A minibinder against a RidA family protein

The binder covers a largely helical surface, edged by loops, on a RidA family protein from Pseudomonadota. Every structure and binding effect described here is a computational prediction, not a measurement.

Target sequence: MTIERIRVKTRSSPVLRHNDTVYLTGQIGEGATVTEQTKSCLARIDALLAEVGTDKRHLLQATIWLADMGDYDAVNEVWDAWVPEGCAPVRSCGEVSVLDPNSRVEIIIIAAMPAA

Starting binder, 68 residues: SEDAFDEFIDYVVKNGPYAFDVKDKNGEPLLAYARILVEMIEKFASGEMTIEEAAEEVVKRTEEEAAK

In silico complex, binder last:
């Protein structure tokens, strides 16, 4: 049983691997629009997953926090284009009141390592 | 560094490589994009490339991989 922490910070680990499971801290993105922020967020997720040797074909769970549910369709447009066919994770999407003031979206990913 | 990681990602998203939607020849999302992104982040962070050079290289290599 092995826990590997990658890019460790004072209060959090952006990436943690426990055995064959990878956990990402919640990712936010930059941008003037929720579409731009979602693209930024997913690009960060892509890079973090690739860094540990996995990818978005191995998603297990996604939690999406929105500042406003009115952004649901715009976020889904980006998300649906990003997720590979047949590889959608279990997913929950909801509105939260404690996002960073400028953030419209935050995405929390759990993924698997590829089979050995 | 972490600052270089965030800076590069924001640059790429804002300035127009839409490679997230690029498909391979089989119609599947191009998984190589994420690997290319990580490599160019490292070259930018080390100073080997400017942000503009690294971002242009992401586009170029993504197009090359998509054509295979």

The target helix bearing Lys39, Ala43, Arg44 and Ala47 crosses the middle of this surface, with Lys56, Arg57, Pro84 and Glu85 in neighboring loops. Each variant is made from the incumbent, the best design so far, and compared with it. Substitutions are always in the binder, and the residues they contact are the target's.

Variant 1. Isoleucine 9 to tryptophan is paired with phenylalanine 20 to aspartate. Ile9, in the first helix, rests on Ala43 and Arg44; Phe20, in the second, lies against Lys39 and Ala43. Per the calculation, the pair appears to compromise binding. No reliable binding mode emerges. Tryptophan may crowd the target helix, while aspartate replaces a nonpolar ring with a charge.

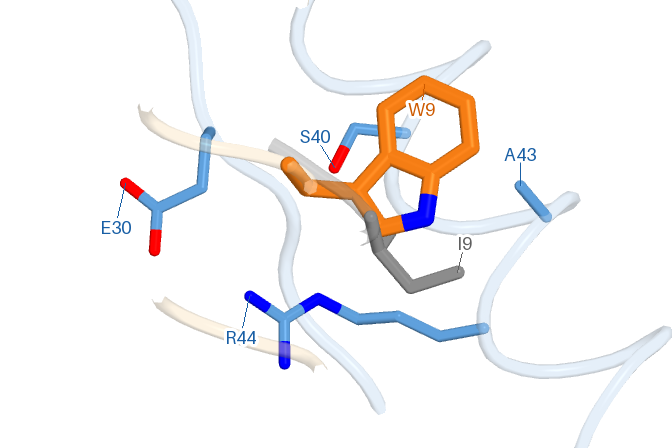
Isoleucine 9 to tryptophan near target Glu30, Ser40, Ala43 and Arg44, with the old side chain gray, the new one orange and target residues blue. Throughout, dashed lines are the polar contacts of just the one model drawn; the text follows the consensus of the predictions, so the two can differ.

Variant 2. Glutamate 28 to methionine accompanies leucine 37 to phenylalanine. Glu28, in a loop, sits near the like-charged Glu85, and Leu37, in the third helix, grazes Ala43 and Ala47. Following these substitutions, the complex shows impaired predicted binding. The binder's placement is uncertain, though a rigid ring might fit poorly over the two alanines.

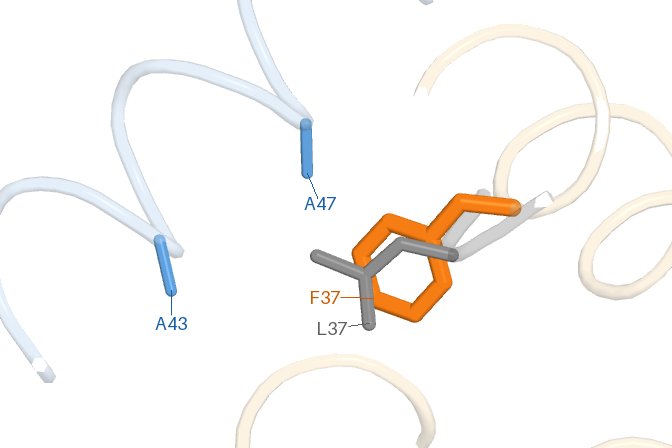
Leucine 37 to phenylalanine, with target Ala43 and Ala47.

Variant 3. Aspartate 6 to asparagine comes with lysine 23 to proline. Asp6 forms a salt bridge with Arg44, while the loop residue Lys23 just reaches Ala81. Checked in silico, this looks like a large downgrade. The model settles on no convincing complex. Asparagine lacks the charge for the bridge, and proline may distort the loop.

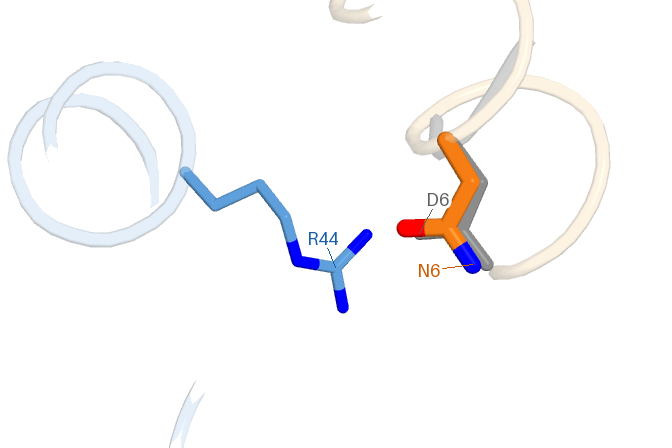
Aspartate 6 to asparagine beside target Arg44, with the variant laid onto the earlier pose.

Variant 4. Phenylalanine 20 to arginine and lysine 23 to arginine alter the ring against Lys39 and Ala43 and the light contact with Ala81. By prediction, the pair appears to weaken binding. No dependable arrangement is found. Arg20 would bring positive charge toward Lys39, plausibly a greater disturbance than the conservative exchange at position 23.

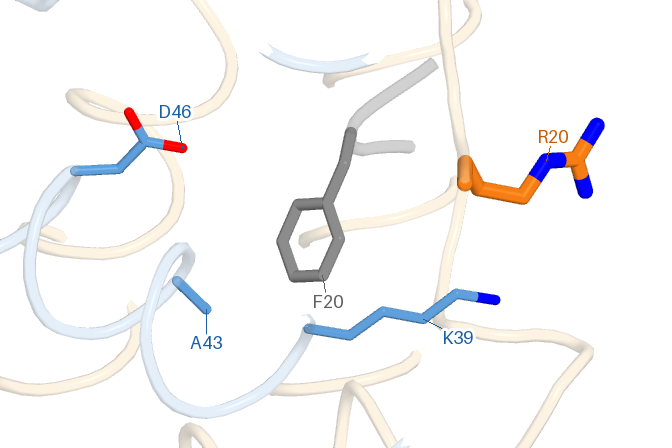
Phenylalanine 20 to arginine near target Lys39, Ala43 and Asp46, with the variant laid onto the earlier pose.

Variant 5. Isoleucine 9 to threonine is combined with tyrosine 18 to histidine. Ile9 contacts Ala43 and Arg44, and Tyr18, in the second helix, brushes Lys39. Following the substitutions, the modelled complex shows poorer binding. Thr9 keeps both partners, whereas His18 has no persistent contact. The smaller, more polar threonine may cover its patch less well.

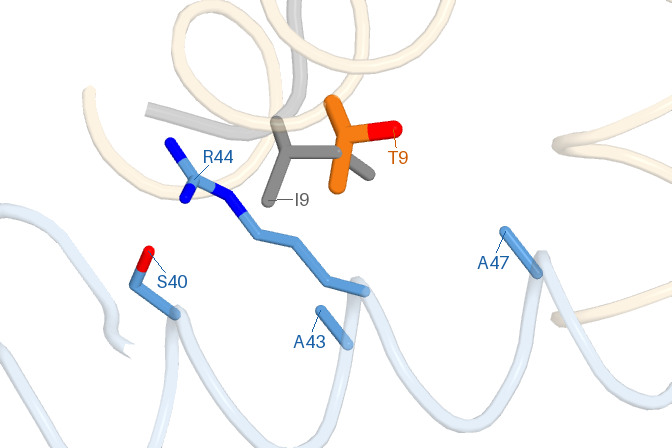
Isoleucine 9 to threonine, with target Ser40, Ala43, Arg44 and Ala47.

Variant 6. Phenylalanine 20 to histidine joins leucine 31 to glycine. Phe20 lies on Lys39 and Ala43; Leu31, at the start of the third helix, leans on Lys56 and Arg57. Evaluated in silico, the variant looks like a downgrade. Its position on the target is unresolved. Both substitutions give up nonpolar surface, and glycine may also loosen the helix.

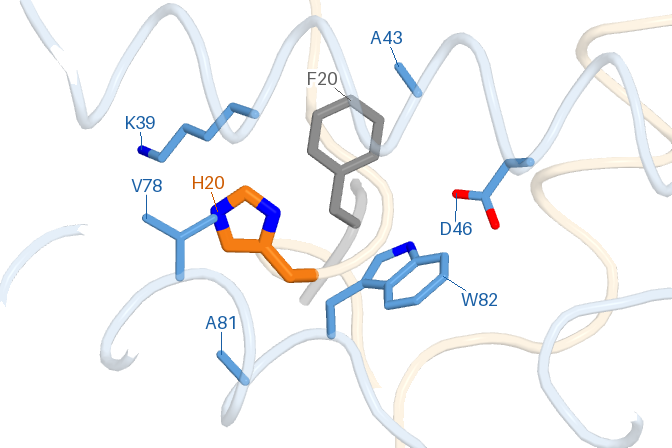
Phenylalanine 20 to histidine, with target Lys39, Ala43, Asp46, Val78, Ala81 and Trp82.

Variant 7. Tyrosine 18 to glutamate is paired with glutamate 28 to glutamine. Tyr18 only skims Lys39, and Glu28 faces the negative charge of Glu85. Per the calculation, the pair appears to boost binding greatly, and this variant becomes the incumbent. Gln28 hydrogen-bonds to Glu85, including its backbone, and binder Phe20 gains contact with Leu42; Glu18 has no stable partner. Trading repulsion for hydrogen bonds is the likeliest explanation, although a contribution from Glu18 cannot be excluded.

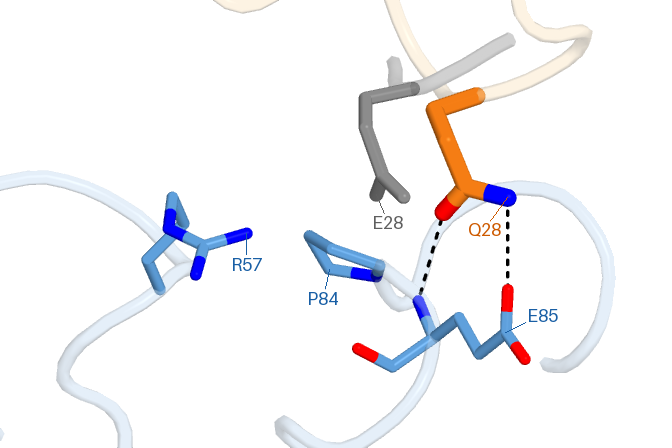
Glutamate 28 to glutamine, with target Arg57, Pro84 and Glu85.

Variant 8. Lysine 23 to phenylalanine accompanies glutamine 28 to arginine. In the incumbent, Lys23 hydrogen-bonds to the backbone of Ala81, and Gln28 to Glu85. Following these substitutions, predicted binding is severely impaired. No trustworthy complex forms. A phenyl ring cannot donate a hydrogen bond, and arginine, despite its complementary charge, may be too long to replace glutamine.

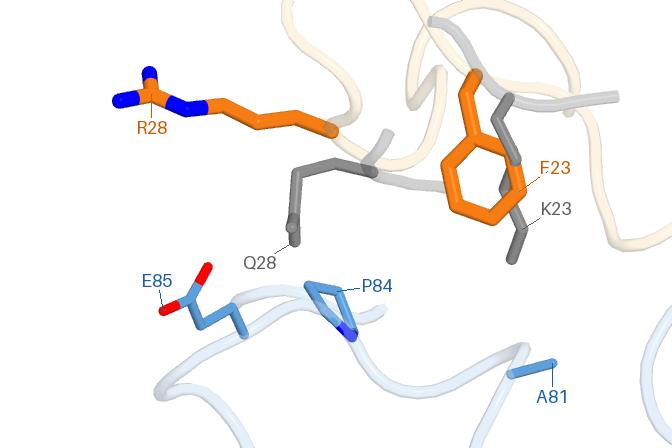
Glutamine 28 to arginine and lysine 23 to phenylalanine, with target Ala81, Pro84 and Glu85.

Variant 9. Isoleucine 9 to tryptophan comes with alanine 34 to histidine. Ile9 meets Ala43 and Arg44, and Ala34, in the third helix, sits against Asp46. Checked in silico, this looks like a major downgrade. The binder has no well-defined placement. Both side chains grow toward the same target helix, which suggests crowding.

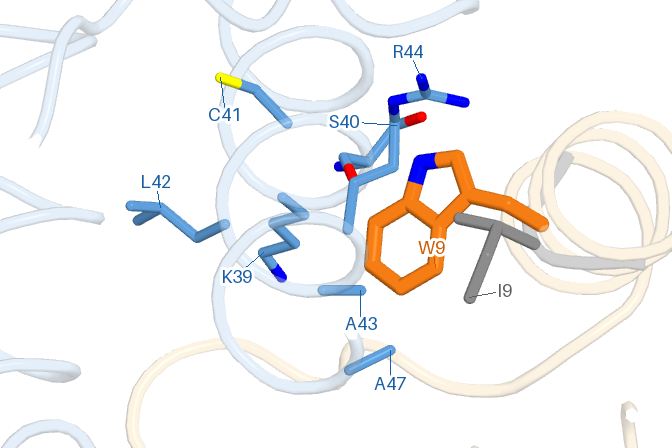
Isoleucine 9 to tryptophan near target Ser40, Ala43, Arg44 and Ala47, with the variant laid onto the earlier pose.

Variant 10. Glutamate 2 to glutamine is combined with valine 13 to histidine, both in the first helix. Glu2 forms a salt bridge with Lys9, and Val13 touches Lys39 and Ser40. By prediction, the pair appears to be neutral, and the incumbent stays. Gln2 hydrogen-bonds to Arg7 instead, while His13 keeps valine's partners and adds Ala43. Both positions may be tolerant, or a gain may offset a loss.

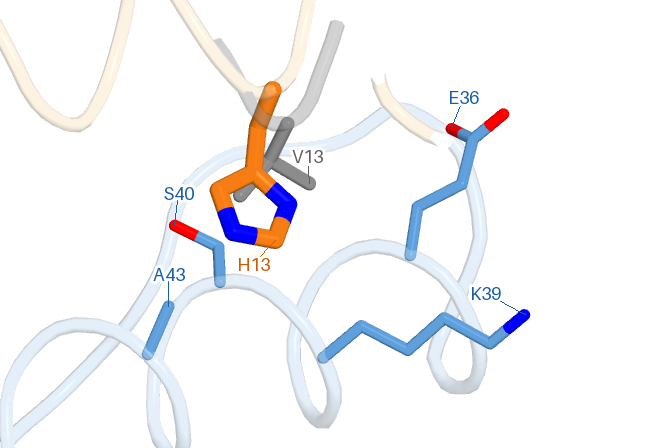
Valine 13 to histidine, with target Glu36, Lys39, Ser40 and Ala43.

Variant 11. Aspartate 6 to asparagine and leucine 31 to tyrosine alter the salt bridge to Arg44 and the contact with Lys56 and Arg57. Following the substitutions, the complex shows much weaker computed binding. Asn6 merely rests on Arg44, Tyr31 extends to Asp55, and binder Asp10 gains a hydrogen bond to Ser40. However, the binder's Phe20 loses Ala43, its Asp21 loses a salt bridge with Lys39, and its Lys23 loses the bond to Ala81. These distributed losses probably outweigh the additions.

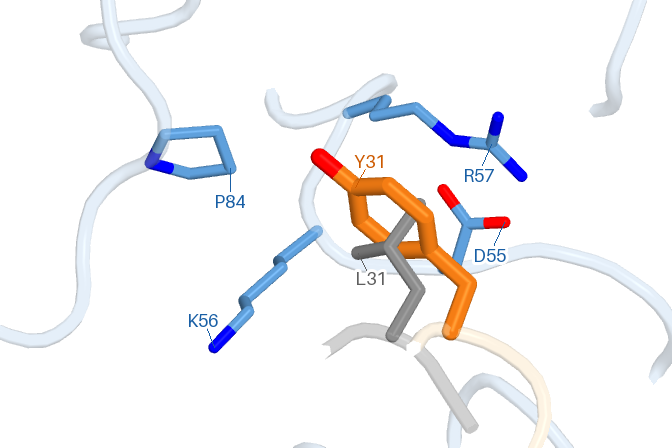
Leucine 31 to tyrosine, with target Asp55, Lys56, Arg57 and Pro84.

Variant 12. Phenylalanine 20 to tyrosine joins isoleucine 41 to glutamate. Phe20 now nestles among Lys39, Leu42, Ala43, Val78 and Trp82, while Ile41, in the third helix, grazes Ala47. Assessed in silico, the variant looks like a downgrade. Tyr20 retains only Lys39 and Ala43, Glu41 makes no lasting contact, and nearby packing shifts. The added hydroxyl may keep the ring out of the hydrophobic pocket.

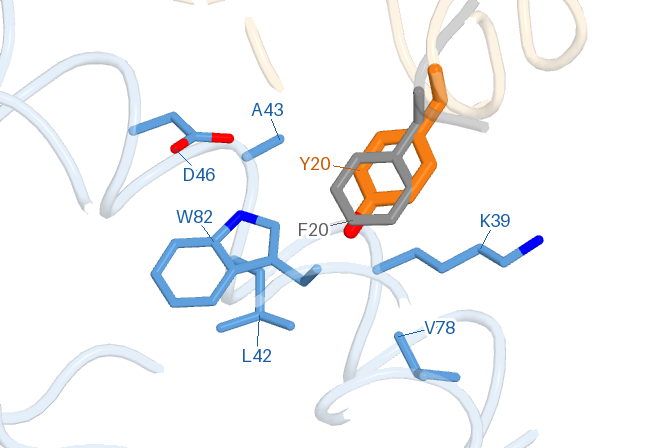
Phenylalanine 20 to tyrosine, with target Lys39, Leu42, Ala43, Asp46, Val78 and Trp82.

Variant 13. Isoleucine 9 to methionine is paired with glutamine 28 to methionine. Ile9 lies on Ala43 and Arg44, and Gln28 hydrogen-bonds to Glu85. Per the calculation, the pair appears to leave binding about the same, and is not kept. Met9 preserves both contacts, and Met28 lies along Pro84 and Glu85. This suggests that avoiding negative charge at position 28 matters more than hydrogen bonding, and points to Phe37 as the likelier liability in variant 2.

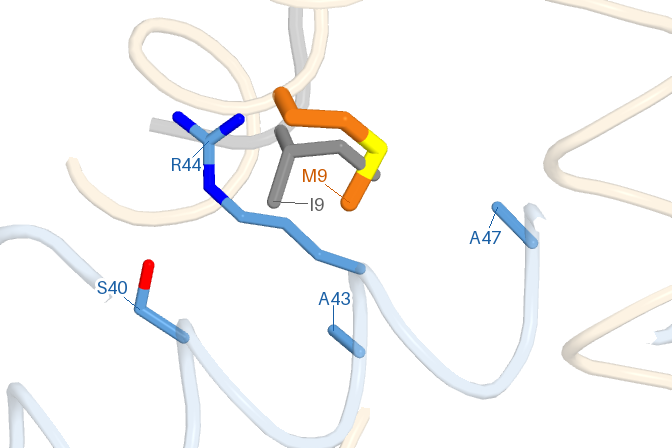
Isoleucine 9 to methionine, with target Ser40, Ala43, Arg44 and Ala47.

Variant 14. Glutamate 2 to aspartate accompanies alanine 34 to glycine. Glu2 pairs with Lys9, and Ala34 abuts Asp46. Following these substitutions, the complex shows improved predicted binding, and the variant becomes the incumbent. Asp2 forms a salt bridge with Arg7, Gly34 lightly touches Asp46, Ala47 and Ala50, and binder Tyr33 settles onto Ala43 and Asp46. Removing the methyl group may let the helices sit closer, but the new bridge could equally be responsible.

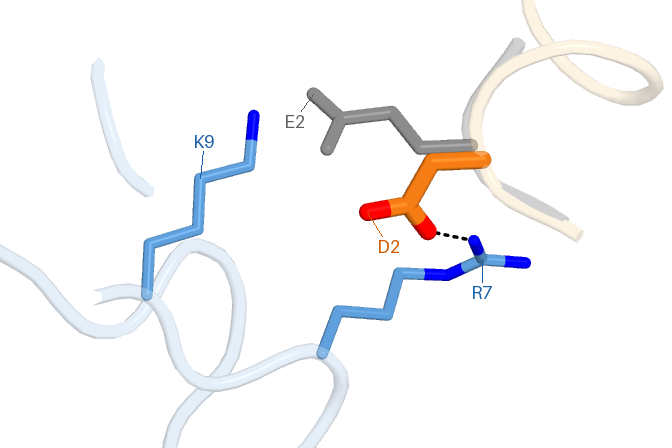
Glutamate 2 to aspartate, with target Arg7 and Lys9.

Variant 15. Phenylalanine 5 to tyrosine comes with aspartate 21 to arginine. Phe5, in the first helix, covers Arg44, Ala47 and Leu48; Asp21, in the second, forms a salt bridge with Lys39. Checked in silico, this looks like a steep downgrade. Tyr5 only brushes Arg7 and Glu51, and Arg21 sits near the like-charged Lys39. Lost packing and the reversed charge probably both contribute.

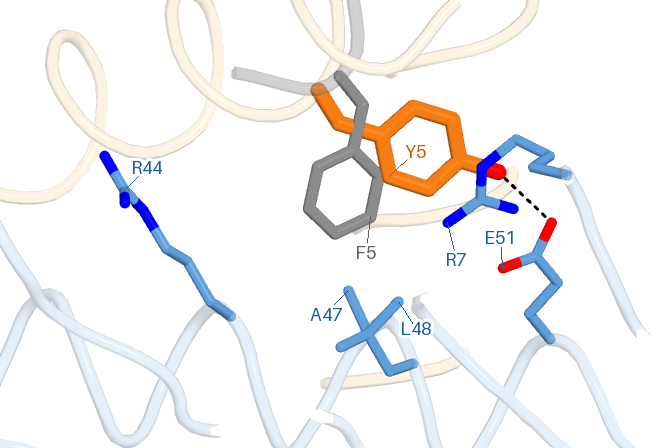
Phenylalanine 5 to tyrosine, with target Arg7, Arg44, Ala47, Leu48 and Glu51.

Variant 16. Phenylalanine 5 to tyrosine is combined with glutamine 28 to arginine, changing the ring over Arg44, Ala47 and Leu48 and the hydrogen-bond partner of Glu85. By prediction, the pair appears to compromise binding heavily. Tyr5 touches Ala47 and hydrogen-bonds to Glu51 but leaves Arg44 and Leu48, while Arg28 finds no steady partner. The new bond seemingly cannot repay these losses.

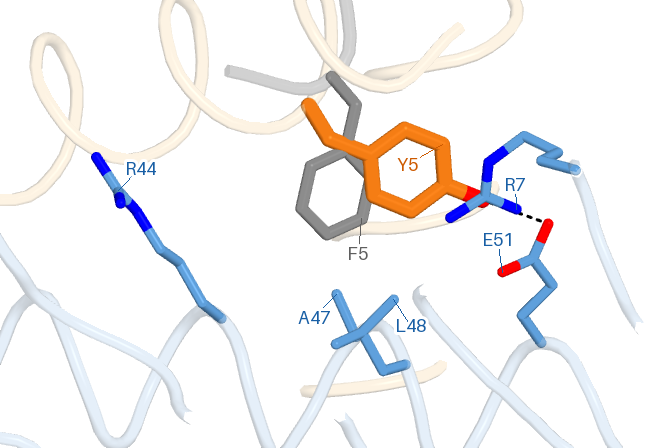
Phenylalanine 5 to tyrosine, shown with target Arg7, Arg44, Ala47, Leu48 and Glu51.

Variant 17. Phenylalanine 5 to tyrosine joins aspartate 6 to asparagine. Phe5 rests on Arg44, Ala47 and Leu48, and Asp6 pairs with Arg44. Following the substitutions, the modelled complex shows impaired binding. Tyr5 has no persistent contact, and Asn6 only skims Lys56, on another part of the surface. Altering both neighbors of Arg44 apparently lets the binder shift.

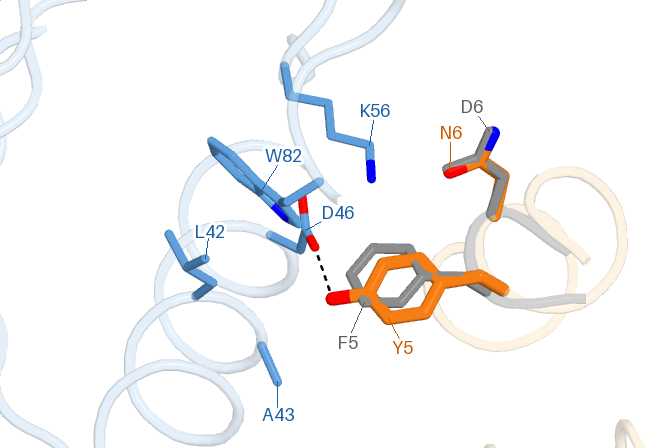
Phenylalanine 5 to tyrosine and aspartate 6 to asparagine near target Leu42, Ala43, Asp46, Lys56 and Trp82, with the old binder laid onto the new pose.

Variant 18. Leucine 31 to phenylalanine is paired with leucine 37 to arginine. Leu31 contacts Lys56 and Arg57, and Leu37 now sits on Ala43 and Ala47. Examined in silico, the variant looks like a large downgrade. No credible binding mode is obtained. Arginine would put a charge on a nonpolar patch, and the ring may be too bulky beside the target loop.

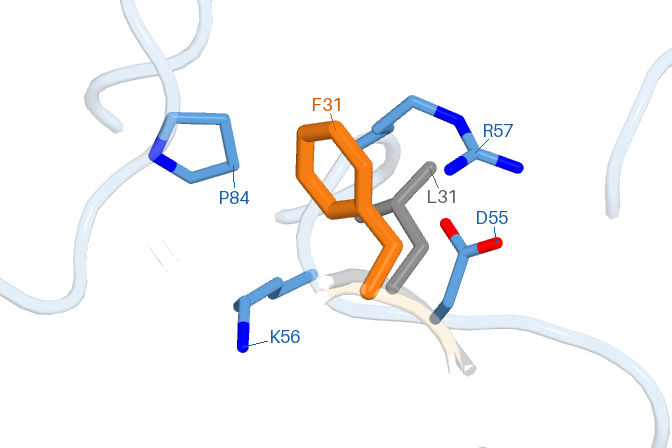
Leucine 31 to phenylalanine, with target Asp55, Lys56, Arg57 and Pro84.

Variant 19. Glycine 16 to valine accompanies leucine 31 to proline. Gly16, in a loop, has no regular contact with the target, while Leu31 leans on Lys56 and Arg57. Per the calculation, the pair appears to boost binding, and the variant becomes the incumbent. Pro31 lies against Asp55 and Arg57, and Val16 stays clear of the target. Proline suits the first turn of a helix and may stiffen this junction, although an indirect effect of valine is also possible.

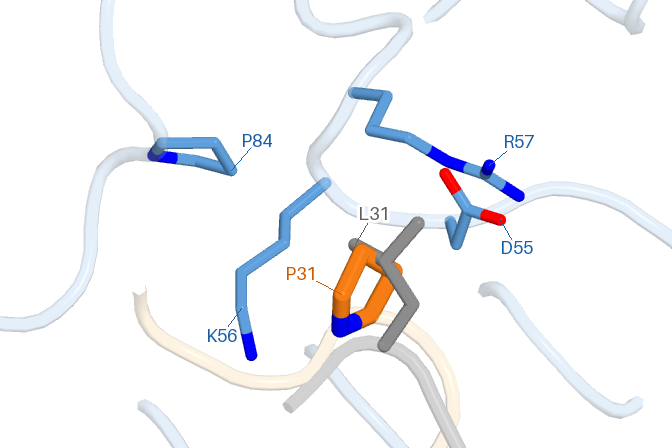
Leucine 31 to proline, with target Asp55, Lys56, Arg57 and Pro84.

Variant 19 is the best design overall, with a confidently modelled interface and predicted binding far better than that of the starting design. It carries Asp2, Val16, Glu18, Gln28, Pro31 and Gly34.

Final binder: SDDAFDEFIDYVVKNVPEAFDVKDKNGQPLPAYGRILVEMIEKFASGEMTIEEAAEEVVKRTEEEAAK

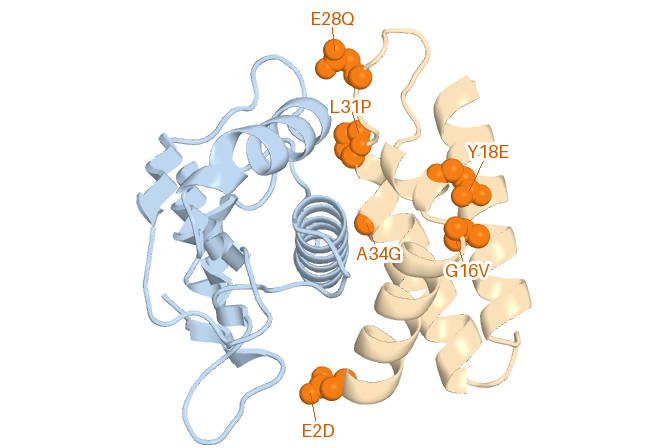
The whole final complex, with the target pale blue, the binder pale orange and side chains that differ from the start as orange spheres.

The predictions favor nonpolar coverage of the target's central helix, with the caveat that every substitution was tested in a pair. On the binder, this means phenylalanine at 20 in the pocket of Leu42, Val78 and Trp82, phenylalanine at 5 over Ala47 and Leu48, isoleucine or methionine at 9, and leucine at 37 over Ala43 and Ala47. Glycine at 34 seems to leave room for binder Tyr33, and proline at 31 fits beside the target's Asp55 and Arg57.

Around this core, the models favor binder aspartates at 2, 6 and 21, facing the target's Arg7, Arg44 and Lys39, lysine at 23 toward the backbone of Ala81, and an uncharged residue such as glutamine at 28 beside Glu85. They disfavor tyrosine at 5, polar or charged replacements at 20, bulky rings at 9, 31, 34 and 37, arginine at 21, 28 or 37, and loss of the negative charge at 6.